# A nanobody against a bacterial xanthine dehydrogenase accessory factor

A glutamate lay on a strand near the end of the target chain, a negative charge with a phenylalanine and a valine for neighbours. It belonged to a bacterial xanthine dehydrogenase accessory factor, possibly represented here by a single domain. Our binder was a nanobody, mutated one residue at a time.

The target: MEEIYKLLKKIKDRGERAALATVIRAQGSTPREVGAKMLVLQNGEIVGSVSGGCVEAEVYAEARQVIRTGQPKTLSFQLTAEKAWDSGLICGGSIEVFIEPV

The starting nanobody: EVQLLESGGGLVQAGDSLRLSCAASGRTDDIYNMGWFRQAPGKEREFVAAINLVFDNKYYADSVKGRFTISRDNAKNTVYLQMNSLKPEDTAIYYCAAMSFFNGGFYPDSNGYSYWGQGTQVTVSS

Modelled complex:
């Protein structure tokens, strides 16, 4: 979390574009709690996580759109085993994610 | 510990303007958003405007969009709310609030704000 905050300030200083995703609601046994953050840089670099991997690719894709459009989005996900991209992941519950341009 | 002090409220006529100020003091390094909420008599506290202190993203409630402008002075840790074209419906106590990056939150959600001022009264007569 401190690492992301420092990066946000560097991004501002450099005039680079990115998107910040924040978990704003979580129900059930979710991999991450409310307040969890994921920073997506224009170059494709990712720092942090909002789902522990369960829907990271989906959040990444939407964050790339937010970088391009400058329009914030709110997304909702059900975190099921069927959405796991990694065979070791435990996915459960639901989350809402707010993505804002930075 | 962060303390917020509002100023600039008062009694004005419909169509007039006011400028509210909110000075932040204490350990302000973590403050990510600052904003304004208002509470009219007999109503719930409602979101008015917020500014992100890192990226200057500004957010407004639909009811004030185009009339109110939020801004800040980085040197003084002060946030302003310029209120133009005031209406009697804008009458309320206006509260300054601050949200830490580390506490998480969504800018219109009062529950995400950890620090609150005591409020300043704005009264708009017709």

Every structure and verdict here came from computer prediction, and none from a binding experiment. Residues are numbered sequentially along each chain, without an antibody numbering scheme.

That glutamate was the target's E100. Around it, strands supplied I24, F98 and V102, while a helix supplied Y5, L8 and K12, and all three nanobody CDR loops reached the site. Each design was compared with the parent sequence, meaning the best one so far.

## 1. N57->K

The mutation N57->K in CDR2 left the modelled interface about level. The asparagine had hydrogen-bonded to the backbone of target P101, whereas the lysine only grazed that residue. The bond seemed dispensable, but the swap offered no gain, so N57 stayed.

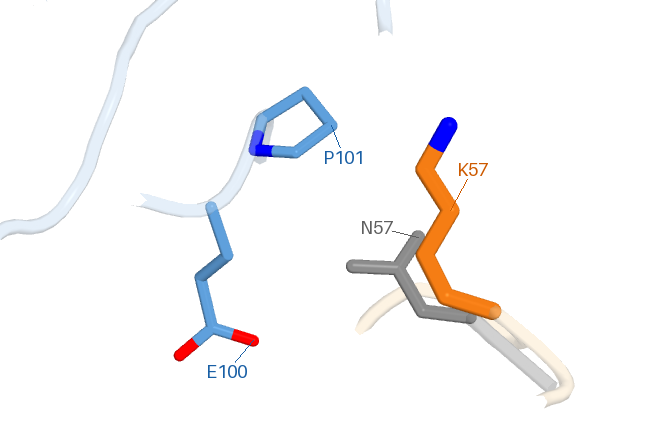
N57->K beside target E100 and P101, with the old side chain in gray, the new one in orange and target residues in blue. These views use one predicted model apiece and draw its polar contacts as dashes; the text follows the consensus of the predictions, so the two can differ.

## 2. F101->S

With F101->S in CDR3, the modelled interface deteriorated. The phenylalanine had nestled against target M1, I4, Y5, L8 and K37, and the serine variant could not be placed with confidence. A small hydroxyl side chain was probably a poor substitute for a ring covering so much nonpolar surface.

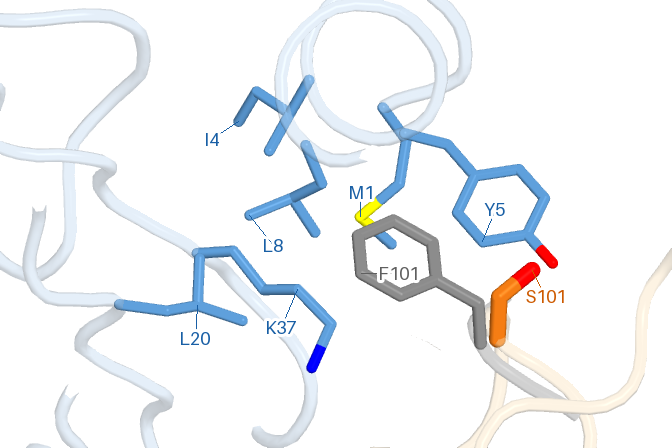
F101->S laid onto the parent's pose, with target M1, I4, Y5, L8, L20 and K37.

## 3. G104->Q

G104->Q, also in CDR3, came out even in the prediction. The glycine had just brushed target G35 and K37, and the glutamine lay against V34 and G35. There was apparently room for a side chain, but filling it earned nothing, and the glycine remained.

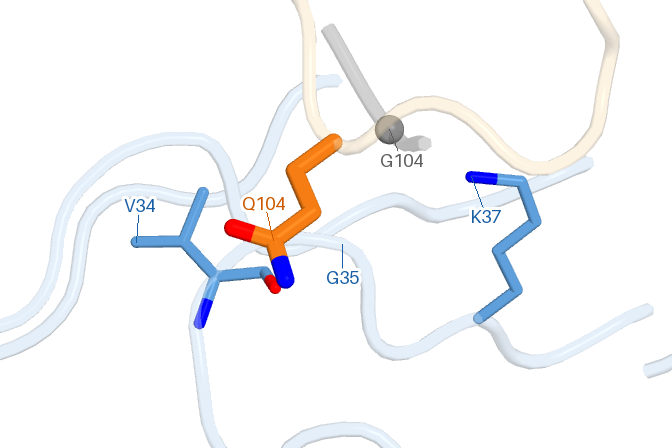
G104->Q near target V34, G35 and K37.

## 4. D29->P

Predicted binding hardly moved with D29->P in CDR1. Both residues made a backbone hydrogen bond to target Y5, which may explain why the side chain mattered so little. The parent sequence kept its aspartate.

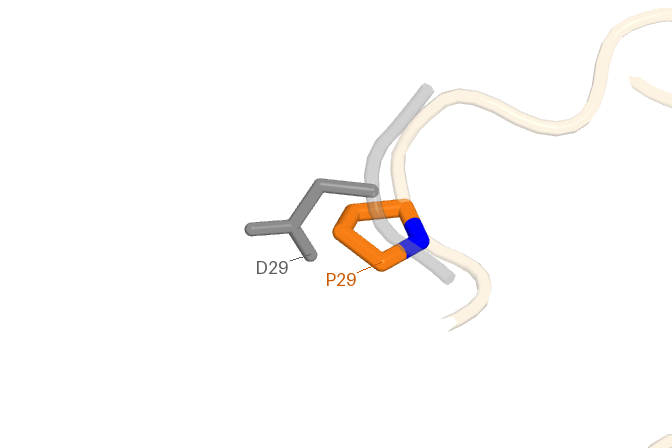
D29->P, with no target residue near enough to be drawn.

## 5. F101->G

F101->G was predicted to diminish binding sharply. The CDR3 ring that had covered target M1, I4, Y5, L8 and K37 was gone, and no reliable pose emerged. Together with the serine result, this suggested that the pocket needed hydrophobic bulk. Glycine may also have loosened the loop.

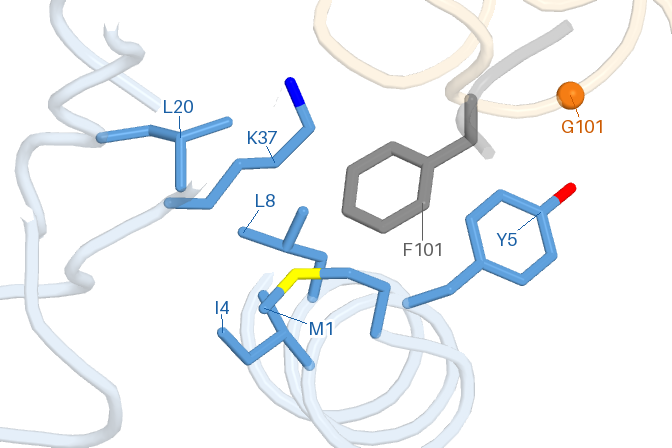
F101->G among target M1, I4, Y5, L8, L20 and K37.

## 6. F102->G

Next door, F102->G left the modelled interface much as it was. This phenylalanine had rested on target M1, E2 and Y5, while the glycine merely skimmed G35. The ring stayed in the parent sequence, but its contacts at the tip of the helix seemed to count for little. Adjacent phenylalanines could have very different worth.

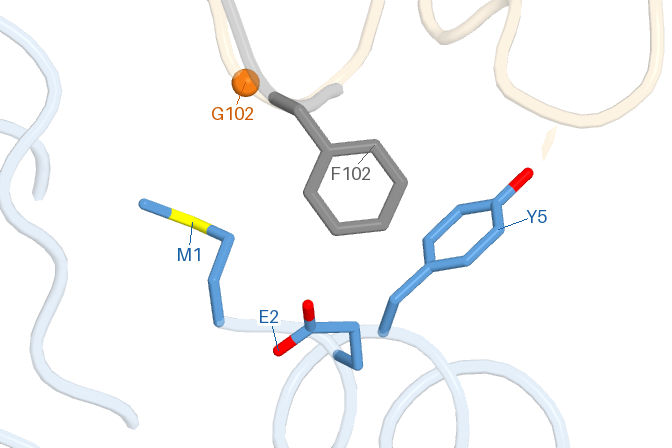
F102->G beside target M1, E2 and Y5.

## 7. F55->E

The design carrying F55->E in CDR2 came out far behind in the prediction. The phenylalanine had bridged target L8 on the helix and V102 on the strand, and the glutamate version found no convincing placement. Losing the ring probably uncovered both, and a carboxylate would be costly to bury between them.

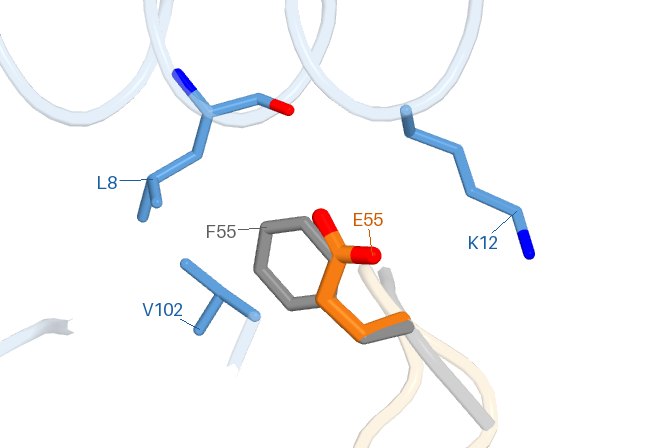
F55->E laid onto the parent's pose, with target L8, K12 and V102.

## 8. F106->W

With F106->W in CDR3, the modelled interface improved. The tryptophan sat against target I24 and F98, just as the phenylalanine had. Since the partners were unchanged, the likely explanation was that the broader indole covered this hydrophobic stretch of sheet more fully. W106 entered the parent sequence.

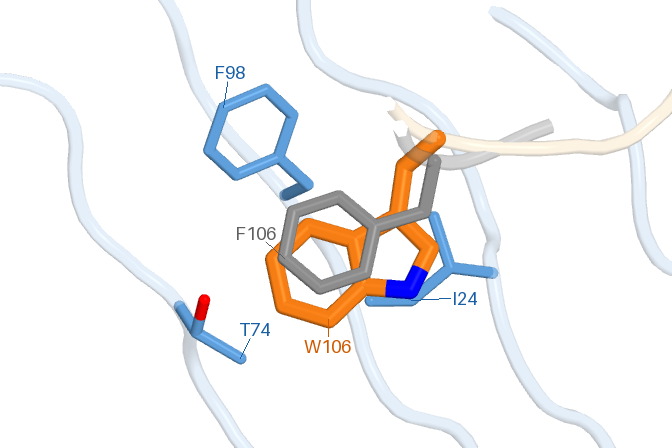
F106->W by target I24, T74 and F98.

## 9. N52->Y

N52->Y in CDR2 put the design far behind the new parent sequence in the prediction. The asparagine had made only glancing contact with target E100, yet with tyrosine the complex had no dependable pose. That slight contact did not explain the loss. The ring may have crowded the interface or disturbed its own loop.

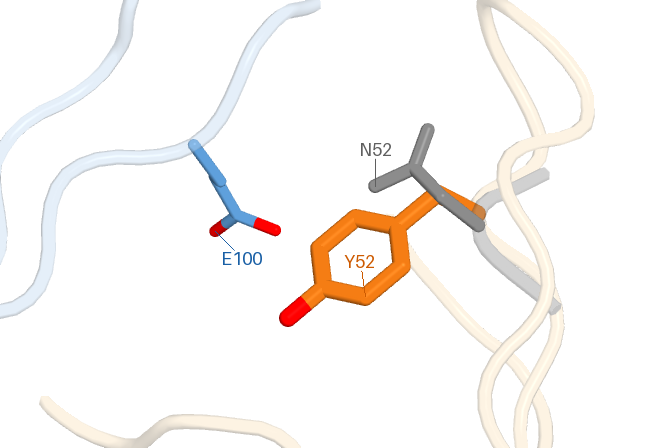
N52->Y next to target E100.

## 10. Y59->N

Y59->N, another CDR2 mutation, was predicted to diminish binding. The tyrosine had leaned on target F98 and hydrogen-bonded to E100. The variant adopted a different pose, with the asparagine bonding to target R32 instead. Asparagine could still make a hydrogen bond, but presumably lacked the reach and flat surface to serve the original partners.

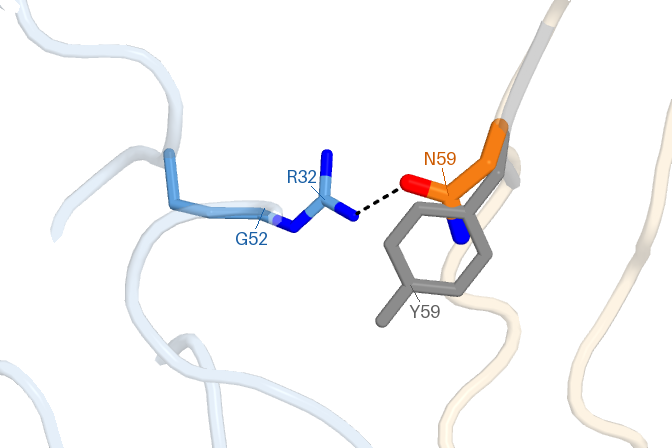
Y59->N with the old binder laid onto the new pose, near target R32 and G52.

## 11. Y59->G

The modelled interface deteriorated severely with Y59->G. Glycine offered neither a ring for target F98 nor a hydroxyl for E100, and the nanobody's position became uncertain. Both replacements pointed to tyrosine as a good fit, though neither separated the value of its ring from that of its hydrogen bond.

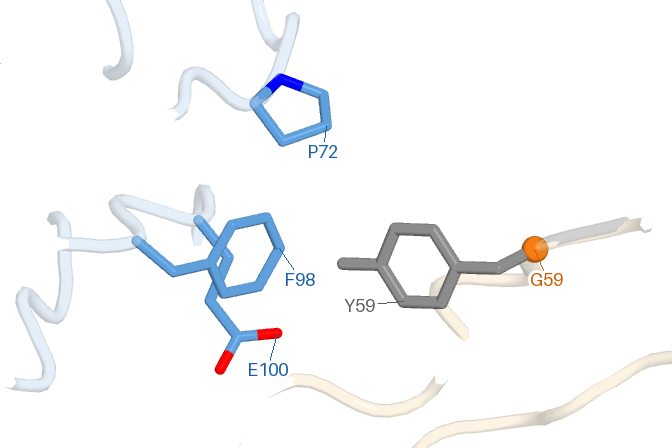
Y59->G laid onto the parent's pose, with target P72, F98 and E100.

## 12. Y32->F

Y32->F in CDR1 finished roughly level in the prediction. The tyrosine had both touched and hydrogen-bonded to target E100, while the phenylalanine settled against L20. Elsewhere, nanobody F55 lost a contact it had in the parent with target K12. The hydroxyl appeared expendable, perhaps because nonpolar contact compensated, but the mutation was not carried forward.

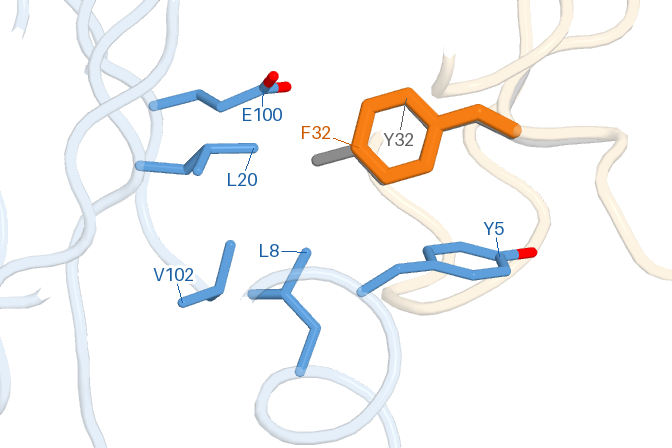
Y32->F among target Y5, L8, L20, E100 and V102.

## 13. Y107->L

For Y107->L in CDR3, the prediction was a steep fall in binding. The tyrosine had lain against target F98, and the leucine variant yielded no trustworthy pose. Being hydrophobic was apparently not enough. A flat ring may have been needed to meet F98 or to brace the loop, although the hydroxyl could also have mattered.

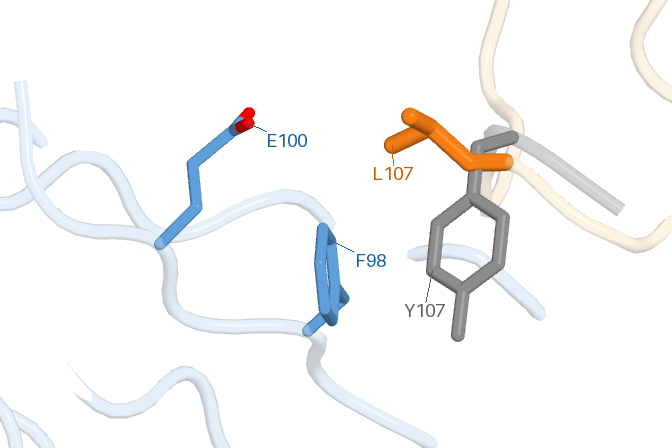
Y107->L near target F98 and E100.

## 14. G105->N

G105->N in CDR3 came out a long way behind in the prediction. The glycine had lightly touched target T22, and the asparagine found no stable partner. The pose shifted, costing nanobody N57 its bond to the target's P101 backbone and nanobody Y59 its hold on F98 and E100. Glycine probably allowed a close approach or a backbone turn that asparagine could not match.

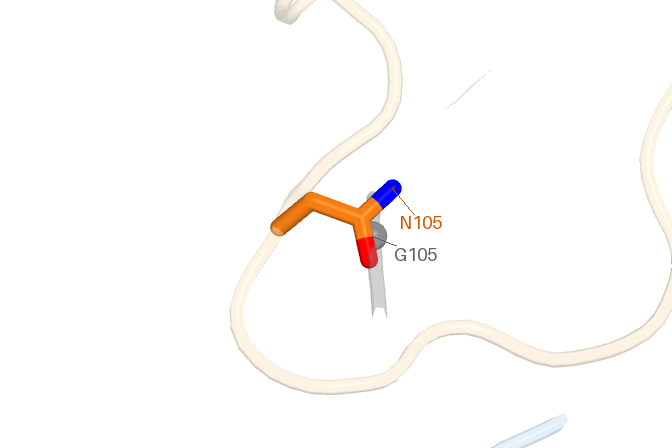
G105->N with the old binder laid onto the new pose and no target residue close enough to draw.

## 15. Y32->W

Y32->W in CDR1 was predicted to boost binding. Where tyrosine had engaged target E100, tryptophan spread across Y5, L8 and L20, although nanobody F101 lost touch with target I4. Phenylalanine here had reached L20 without any gain, so the advantage plausibly came from the larger ring extending to the helix. W32 joined W106 in the parent sequence.

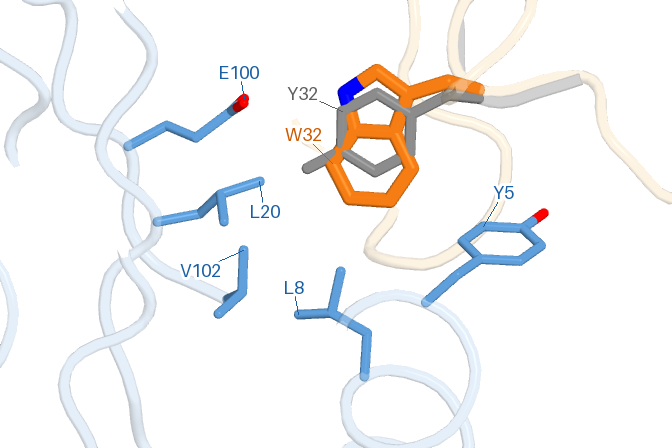
Y32->W among target Y5, L8, L20, E100 and V102.

## 16. F55->G

Under F55->G in CDR2, the modelled interface deteriorated badly. The ring had been lying against target L8, K12 and V102, and without it no pose was credible. Because glycine introduced no charge, the earlier loss with glutamate need not have been electrostatic. The missing ring could account for both, and F55 was retained.

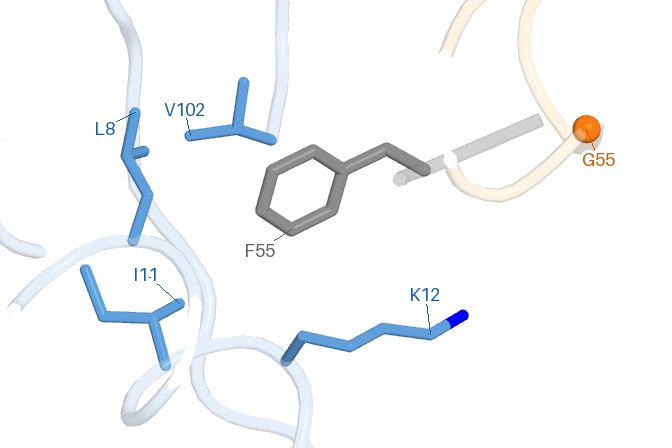
F55->G laid onto the parent's pose, with target L8, I11, K12 and V102.

## What the target wanted

The best design carried F106->W and Y32->W. It came out far ahead of the starting nanobody in the prediction, with a moderately confident interface whose real binding remained untested.

Its sequence: EVQLLESGGGLVQAGDSLRLSCAASGRTDDIWNMGWFRQAPGKEREFVAAINLVFDNKYYADSVKGRFTISRDNAKNTVYLQMNSLKPEDTAIYYCAAMSFFNGGWYPDSNGYSYWGQGTQVTVSS

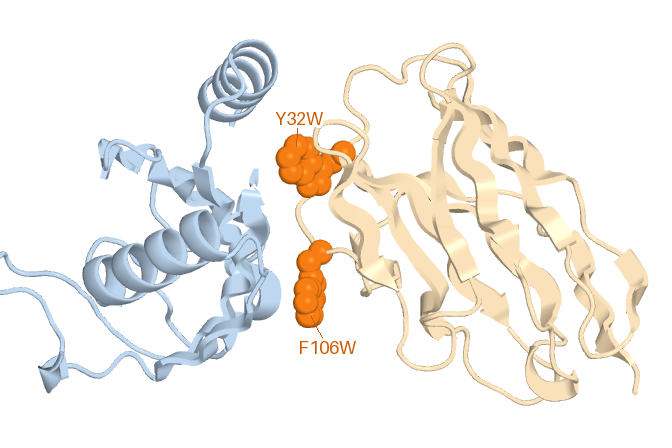
The final complex, with the target in pale blue, the nanobody in pale orange and the side chains at the mutated positions, W32 and W106, as orange spheres.

The predictions favored aromatic side chains on two patches of the target. Around the helix, nanobody F101 covered target Y5, L8 and K37, nanobody F55 joined target L8 and K12 to V102, and nanobody W32 spanned target Y5, L8 and L20. On the sheet, nanobody W106 covered target I24 and F98, with nanobody Y59 and Y107 also gathered around F98. Both gains came from enlarging a ring that was already there.

Hydrogen bonds were a less consistent guide. The models favored keeping tyrosine at nanobody position 59, where it reached target E100, but tolerated losing the bonds made by nanobody Y32 and N57. The particular substitutions tried at nanobody positions 29, 102 and 104 also made little difference.

What the predictions disfavored was a small or polar replacement for nanobody F55, Y59 or F101, leucine in place of Y107, and added bulk at N52 or G105. They favored broad rings on the target's hydrophobic patches, with those two small nanobody residues left as they were.